A phenylalanine near the C-terminus of the target, tRNA pseudouridine(55) synthase from Katanobacteria, sits on a loop surrounded by side chains of a 68-residue minibinder.

Target sequence: MIKPVDNAKHSDSDICPVWQPVGYSTHQISKQIGNLYRQKASHTGTLDPLAEGVIIILLGEERFKKYELAGWKKTYEFEIAFGFGTDSYDAMGMIRQNGSENMGLEKNELGRTVAGFIGEYVQKVPLFSATRYQGKRLFVHARSGMEIPDLPEKKGTIYKIELLDLMDANLKDVVLEIIENLNKIVGDFRQDPIIEEWKNFLKKPGITDTKIQIAKVKVVISRGMYVRSLSQDIAKAAGVPGFVTSLTRTGNGMYTKKDCKTLEELFGKNYGRDLFVSTFTRI

Starting binder: QKKKITKSKFLKALSIFLDEVSDFIEAARESNEKKKGTSKLTQKQLDVIGAMVLNFLDDAKKYEVVPD

Predicted starting complex, target first:
């Protein structure tokens, strides 16, 4: 048995905390770590491709503990851009331009709004999600154009939540960064038409002079909750549209970034990003 | 259910895969010569090649090869 990680929080286990960079698939990272060590692998919680942070890879016999370990609290830091929204509630979606609704948010007032989310929390799951509805994942229904009148709800707990900052940003710079991050995506997540939509949005007159506000939020939340939905609920409570531009999982249970191996540490400096993509999708 | 792939497309995928392995080996040997004075592959580099092979095989078995 190969032991890929000697973690101080784990004395004799094939539990492998790994830092997922922006643009990667959690599933592909798990698979290739399993292949690297000649073991079957699983993981305890998927990150979206535009997210980064702590993932937990389980090797060999530990992979059967997947659901037990998936129950841990998660810690996120994320950014919400205000002024308009997207159909996915993050930058990996089609723009929903609904006018100039960005009305000068005030930091202390937004801070009180954000703090009000602590405690019991109910959200509607995002349409573009892996949650099942009538036997299929919601994103399958969404891609087929099916309208779902009542999205499923999930209940959980927000244990801590805090507005860390509210800052002004140049809209052009925000869009350029979004495009840069979308171009980091490894494999086919249907990002090409989304990138084209953001490039077209970048051409709008006045974009160089347009400012938007971006909130940075930290949350400790129970398993299975969507930060994208939380961002929508925060934006609604603030009276303006918004979407997630950045998401980092900084904690998964007791594990943080300092507990993680990097892909370079695991695969060496000469690995290519195509290691995490199927050759058959390129032909 | 397995997806279908034509013989010519399967051979193209195989060719791309073999080129990727060859490119990795070349880059690894060049790096080793610069840092260690030897072109010998390390065990870690051999394990990465093994992972590339396993990934290709696992993906390939999802397909049924059919005539062009």
């Amino acid at each position: 048995m190969i032991k890929p990680v000697d973690n101080a929080k784990h004395s004799d286990s094939d539990i492998c905390p790994v830092w997922q960079p922006v643009g990667y698939s959690t599933h592909q990272i798990s698979k290739q770590i399993g292949n690297l060590y000649r073991q079957k692998a699983s993981h305890t919680g998927t990150l979206d491709p535009l997210a980064e942070g702590v993932i937990i890879i389980l090797l060999g016999e530990e992979r059967f503990k997947k659901y037990e370990l998936a129950g841990w609290k998660k810690t996120y830091e994320f950014e919400i851009a205000f002024g308009f929204g997207t159909d996915s509630y993050d930058a990996m979606g089609m723009i929903r331009q609904n006018g100039s609704e960005n009305m000068g948010l005030e930091k202390n007032e937004l801070g009180r709004t954000v703090a009000g989310f602590i405690g019991e929390y109910v959200q509607k799951v995002p349409l573009f999600s892996a949650t099942r509805y009538q036997g299929k994942r919601l994103f399958v229904h969404a891609r087929s154009g099916m309208e779902i009148p009542d999205l499923p709800e999930k209940k959980g707990t927000i244990y801590k939540i805090e507005l860390l900052d509210l800052m002004d940003a140049n809209l052009k710079d925000v869009v350029l960064e979004i495009i840069e991050n979308l171009n980091k995506i490894v494999g086919d997540f249907r990002q090409d038409p989304i990138i084209e939509e953001w490039k077209n949005f970048l051409k709008k007159p006045g974009i160089t002079d347009t400012k938007i506000q971006i909130a940075k939020v930290k949350v400790v939340i129970s398993r299975g909750m969507y930060v994208r939905s939380l961002s929508q609920d925060i934006a609604k409570a603030a009276g303006v549209p918004g979407f997630v531009t950045s998401l980092t999982r900084t904690g998964n249970g007791m594990y943080t970034k300092k507990d993680c191996k990097t892909l370079e540490e695991l695969f060496g400096k000469n690995y290519g990003r195509d290691l995490f993509v199927s050759t058959f999708t390129r032909i | 259910q397995k997806k279908k792939i034509t013989k010519s497309k399967f051979l193209k995928a195989l060719s791309i895969f073999l080129d990727e392995v060859s490119d990795f080996i070349e880059a690894a040997r060049e790096s080793n010569e610069k840092k260690k004075g030897t072109s010998k592959l390390t065990q870690k580099q051999l394990d990465v090649i093994g992972a590339m092979v396993l990934n290709f095989l696992d993906d390939a078995k999802k397909y049924e090869v059919v005539p062009d």

That residue is target F280. Nearby, the binder's second helix lies against a target helix carrying K31, Q32 and N35. All structures and binding effects here are computed, and experiments might show something different. Substitutions are always in the binder, and each mutant is made from and compared with the reference, the best design so far.

## Mutant 1: N55V/A60W

Q: In helix 2, N55 hydrogen-bonds to target K31 and rests against Q32, while A60 meets target F280. Does the model say N55V/A60W favours binding or disfavours it?

A: Disfavours it, so the starting design remains the reference. No reliable bound arrangement emerges. Tryptophan may crowd F280 and valine cannot keep the hydrogen bond, but their effects are not separated.

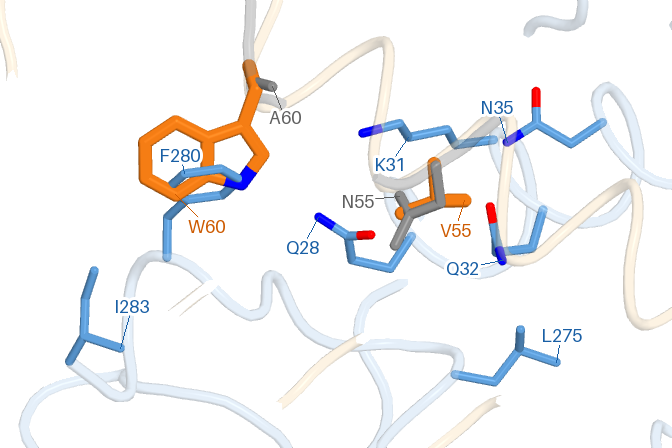
N55V/A60W is overlaid on the reference pose near target K31, Q32 and F280, with old side chains gray, new ones orange and target residues blue. Throughout, dashed lines are the polar contacts of just the one model drawn; the text goes by what most predictions agree on, which may be fewer bonds.

## Mutant 2: A13Y

Q: A13, in helix 1, nestles against target F280 and I283. How does A13Y alter the predicted interaction?

A: It is diminished. The mutant cannot be placed with confidence, perhaps because tyrosine is too large for a space that suits a methyl group.

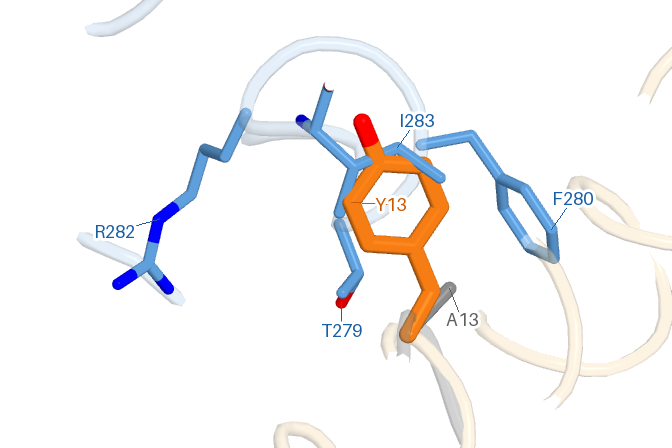
A13Y is overlaid on the reference pose near target F280 and I283.

## Mutant 3: Y63W

Q: Y63, in strand 2, leans on target F280. Is Y63W enhancing, neutral or detrimental to computed affinity?

A: Detrimental. Its new contacts are uncertain, but being aromatic is apparently not enough: ring shape or the hydroxyl may matter.

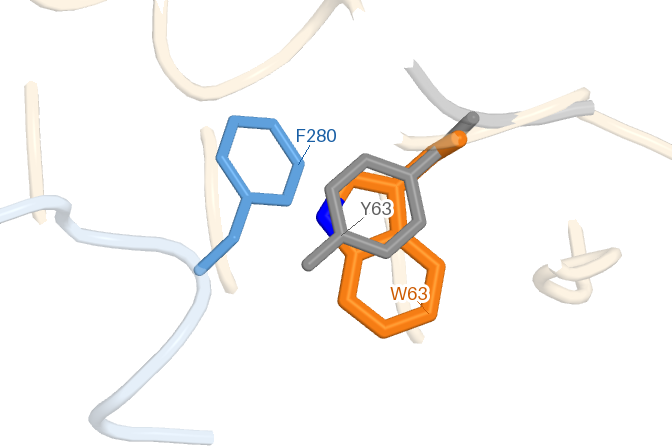
Y63W is overlaid on the reference pose beside target F280.

## Mutant 4: D59L

Q: D59, in helix 2, forms a salt bridge with target K31, hydrogen-bonds to S278 and touches F280. If only predicted improvements are worth making, does D59L qualify?

A: It doesn't; modelled binding goes down, with no dependable pose. Leucine can make neither polar link, which probably explains the loss.

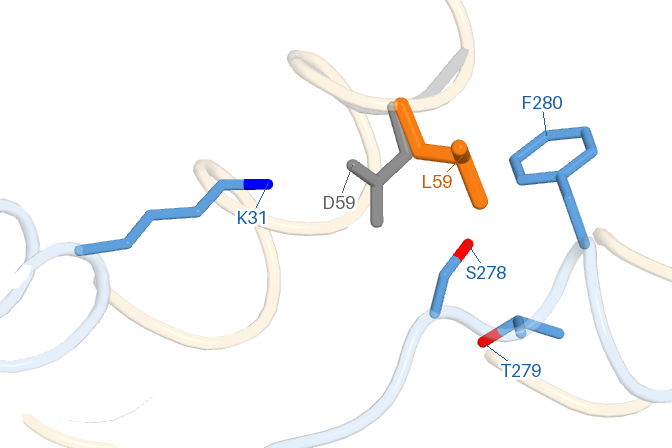
D59L is overlaid on the reference pose near target K31, S278 and F280.

## Mutant 5: K35Y/D47W

Q: K35, in helix 1, lies near the similarly charged target K269, and D47, in helix 2, grazes target L36 and R38. Is K35Y/D47W a predicted gain or loss for binding?

A: Seemingly a loss. The binder's placement is unclear. Any relief of charge repulsion may be outweighed by the cost of fitting bulky rings, though neither substitution is isolated.

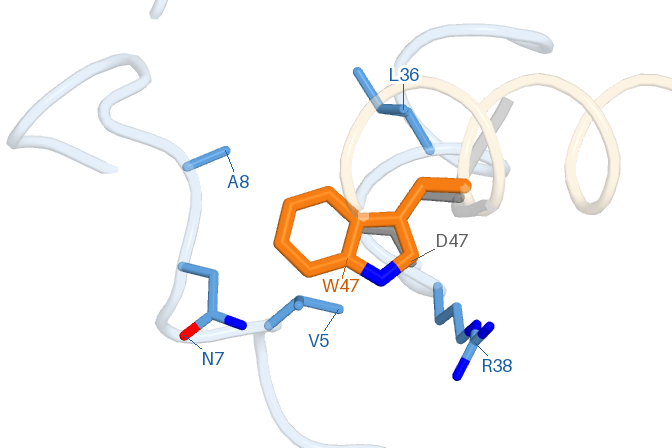
D47W is shown with target L36 and R38.

## Mutant 6: A51L

Q: A51, in helix 2, sits against target N35. Is A51L expected to favour binding or disfavour it?

A: To disfavour it. No trustworthy complex results, possibly because the helices approach too closely here to admit leucine.

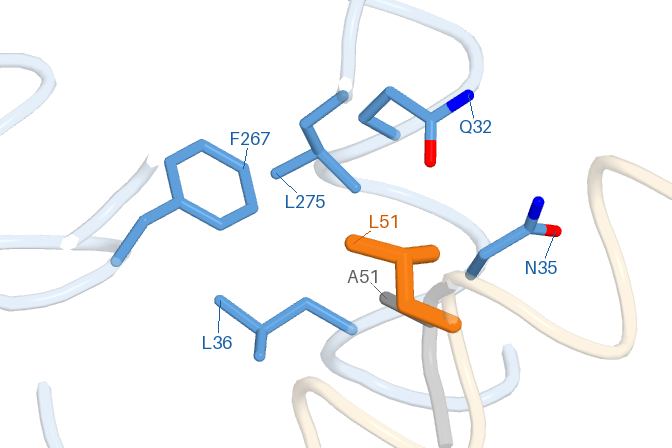
A51L is shown with target Q32, N35 and L36.

## Mutant 7: S31D/A51Q

Q: S31, in helix 1, brushes target N270, and A51 contacts target N35. What does S31D/A51Q do to the modelled interaction?

A: It diminishes it, leaving the contacts unresolved. Crowding at position 51 would fit the leucine result, but S31D may also contribute.

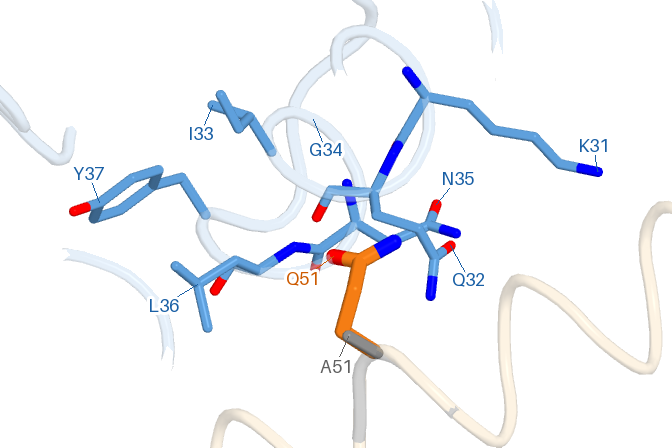
A51Q is overlaid on the reference pose near target Q32 and N35.

## Mutant 8: N55L

Q: N55 hydrogen-bonds to target K31 and lies against Q32. How would you classify the effect of N55L on predicted affinity?

A: Enhancing, and this mutant becomes the reference. L55 presses against both K31 and Q32, while the backbone of binder A51 gains a hydrogen bond to Q32. Lysine and glutamine have nonpolar stems beneath their polar tips, which leucine probably covers well. The valine tried earlier is shorter and less suited to a helix, though its effect is entangled with A60W.

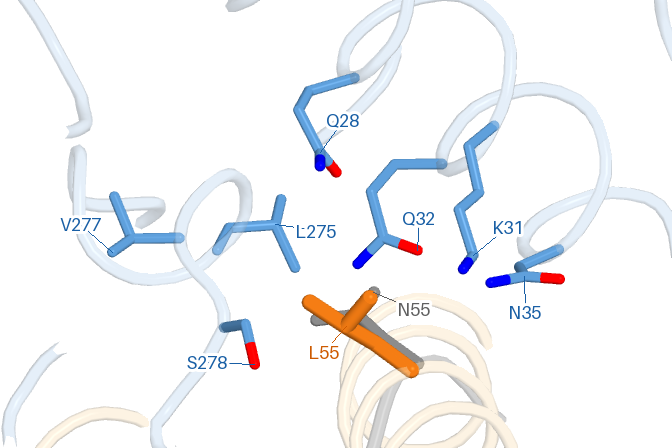
N55L is shown with target Q28, K31 and Q32.

## Mutant 9: A27L/A51G/L54N

Q: A27, in helix 1, touches target N270. In helix 2, A51 and L54 meet target N35, and the A51 backbone bonds to target Q32. Does A27L/A51G/L54N qualify as a predicted improvement?

A: It doesn't; computed binding falls sharply, without a credible pose. Glycine may loosen the helix, asparagine may sacrifice packing, or leucine may crowd N270.

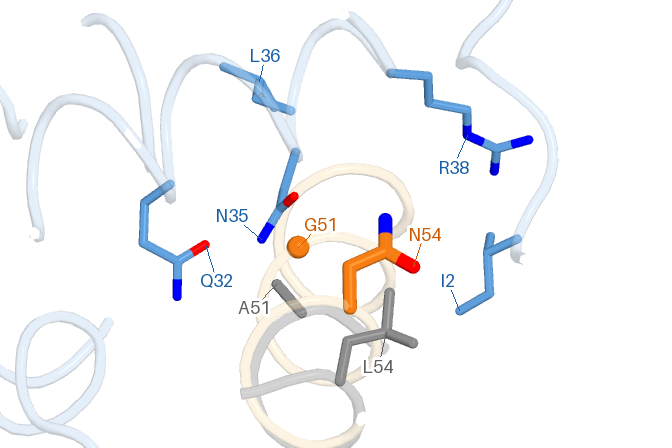
A51G/L54N is shown with target Q32, N35 and R38.

## Mutant 10: A51T/L55N/D59N

Q: A51 meets target Q32 and N35, L55 covers target K31 and Q32, and D59 engages target K31, S278 and F280. Is A51T/L55N/D59N a gain or a loss for modelled binding?

A: Seemingly a large loss, and the new contacts cannot be read. The mutant undoes the helpful leucine, removes the charge paired with K31 and enlarges position 51. Each could contribute.

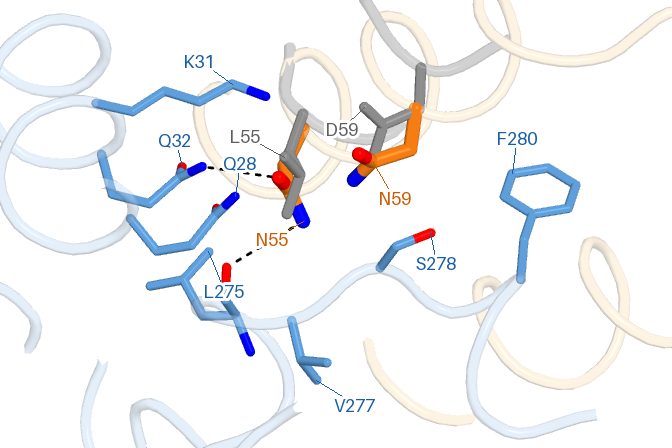
L55N/D59N is shown with target K31, Q32 and S278.

## Mutant 11: I16Q/F17K/E20Y

Q: In helix 1, I16 rests on target T279, which F17 just reaches. E20 pairs with target R282 but lies near the acidic D274. Does I16Q/F17K/E20Y favour or disfavour predicted binding?

A: It strongly disfavours it, and no clear docking emerges. Trading hydrophobic residues for polar ones may disturb the interface or the binder's own fold, and the tyrosine may not fit.

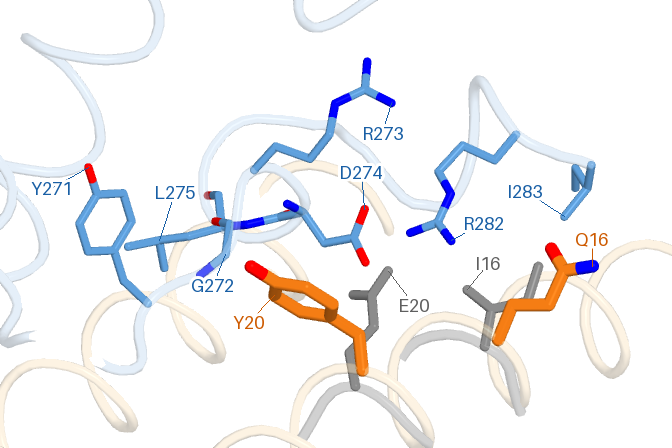
I16Q/E20Y is overlaid on the reference pose near target D274 and R282.

## Mutant 12: K12Q/D47E

Q: K12, in helix 1, lies along target I283, while D47 skims target L36 and R38. How does K12Q/D47E alter the computed interaction?

A: It is greatly diminished, with no reliable placement. Packing against I283 may suffer, but the contacts do not explain so large an effect.

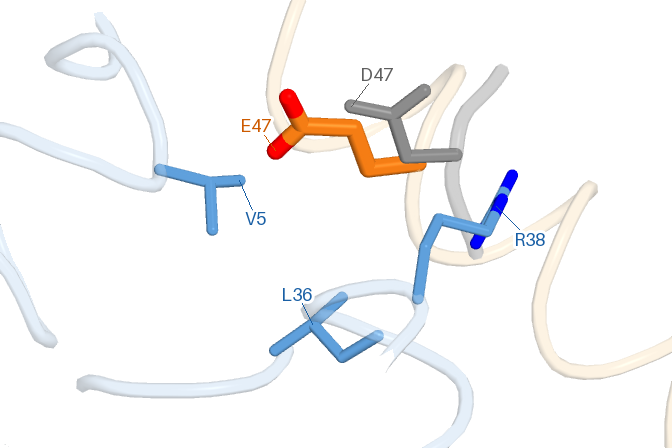
D47E is shown with target V5, L36 and R38.

## Mutant 13: I5L/E20Q

Q: I5, in strand 1, touches target F280, and E20 forms a salt bridge with target R282 close to D274. Is I5L/E20Q enhancing, neutral or detrimental to expected affinity?

A: Enhancing, so both substitutions join N55L in the reference. L5 keeps the F280 contact, Q20 settles against D274 and hydrogen-bonds to its backbone, and binder I16 now reaches R282. Removing repulsion between acids plausibly outweighs the lost salt bridge, although I5L may share the credit.

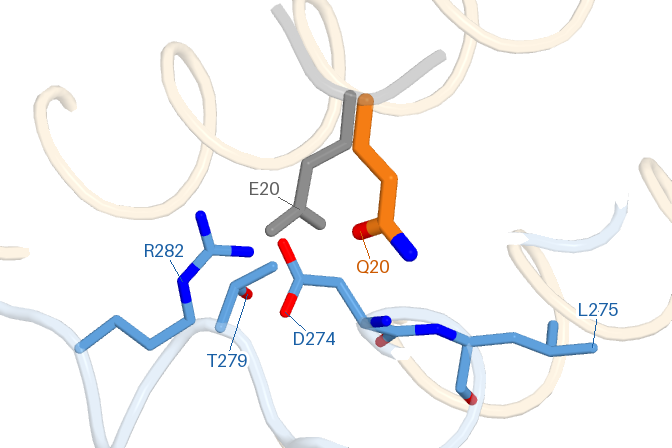
E20Q is shown with target D274 and R282.

## Mutant 14: S31E/K35E/K44L

Q: S31 brushes target N270, K35 now has no consistent partner, and K44, in helix 2, hydrogen-bonds to the backbone of target E265. On a budget reserved for predicted gains, does S31E/K35E/K44L qualify?

A: It qualifies; modelled binding goes up, and all three enter the reference. E31 hydrogen-bonds to N270, E35 grazes target K269, and L44 lightly touches target L36, L266, F267 and G268. Glutamate's longer reach, an opposite charge near K269 and leucine's nonpolar neighbours could each help.

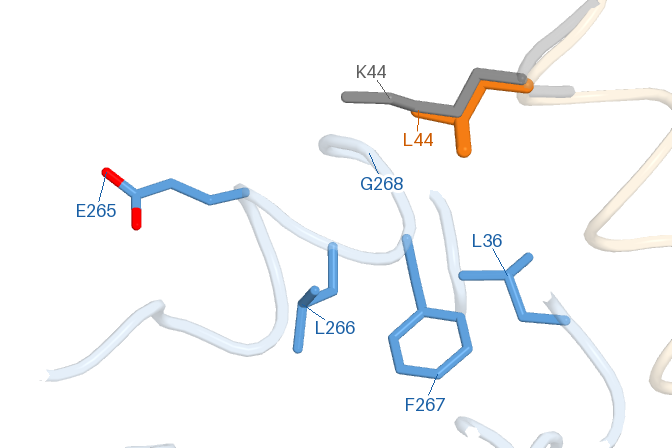
K44L is shown with target L36, E265, L266 and F267.

## Mutant 15: D47N

Q: D47 now makes only glancing contact with target L36. Would you call D47N a gain or a loss for predicted binding?

A: Seemingly neither, so the reference keeps D47. N47 picks up contact with target I2 to no evident benefit, suggesting that the charge here matters little.

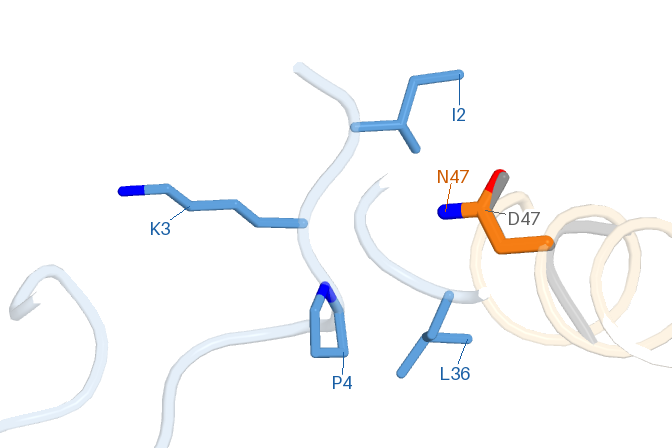
D47N is shown with target I2 and L36.

## Mutant 16: D59G

Q: In this reference, D59 hydrogen-bonds to target S278 and touches F280. Does D59G favour or disfavour computed binding?

A: It strongly disfavours it, and the pose becomes uncertain. Glycine has no side chain for either contact and probably weakens the helix too.

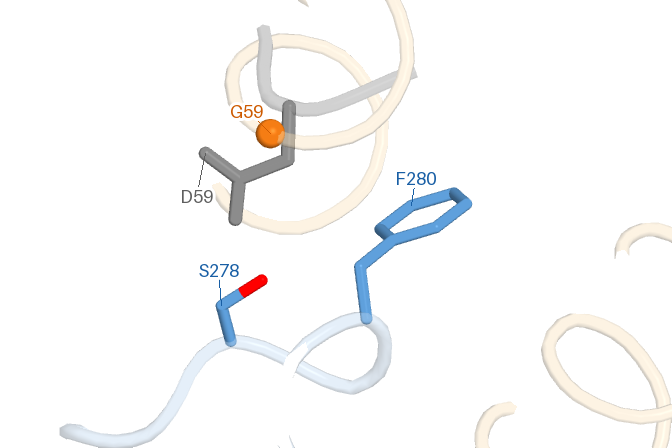
D59G is overlaid on the reference pose near target S278 and F280.

## What the target wants

The best design carries I5L/E20Q/S31E/K35E/K44L/N55L. It has a confidently modelled interface and is predicted to bind far better than the starting binder.

Final binder: QKKKLTKSKFLKALSIFLDQVSDFIEAAREENEKEKGTSKLTQLQLDVIGAMVLLFLDDAKKYEVVPD

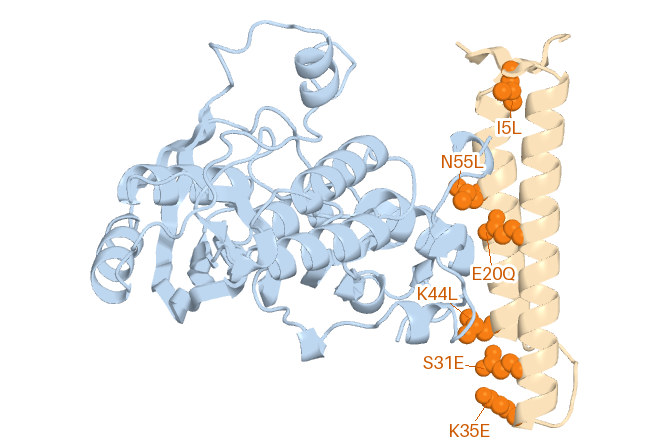
The final complex shows the target in pale blue and the binder in pale orange, with substituted side chains as orange spheres.

The predictions favour a close-fitting, mostly hydrophobic enclosure for target F280, built from binder L5, F10, A13, F56, A60 and Y63. Position 59 borders it and prefers aspartate, which bonds to target S278, over leucine or glycine. Alongside, binder K12 and I16 cover target I283, T279 and R282.

Against the target helix, they favour a small alanine at binder position 51 and leucine at 55, with L54 on target N35 and D58 paired with target K31. Binder V48 and M52 add nonpolar packing on target L275. Along the target loop, neutral Q20 and long, polar E31 from the binder supply hydrogen bonds to D274 and N270, though both gains come in combination with other substitutions.

The predictions argue against enlarging binder positions 13 or 51, putting tryptophan at 63, or stripping away the polar side chain at 59. Less certainly, since the evidence comes from combined mutants, they also discourage bulk at 60 and polar replacements at 16, 17 and 54.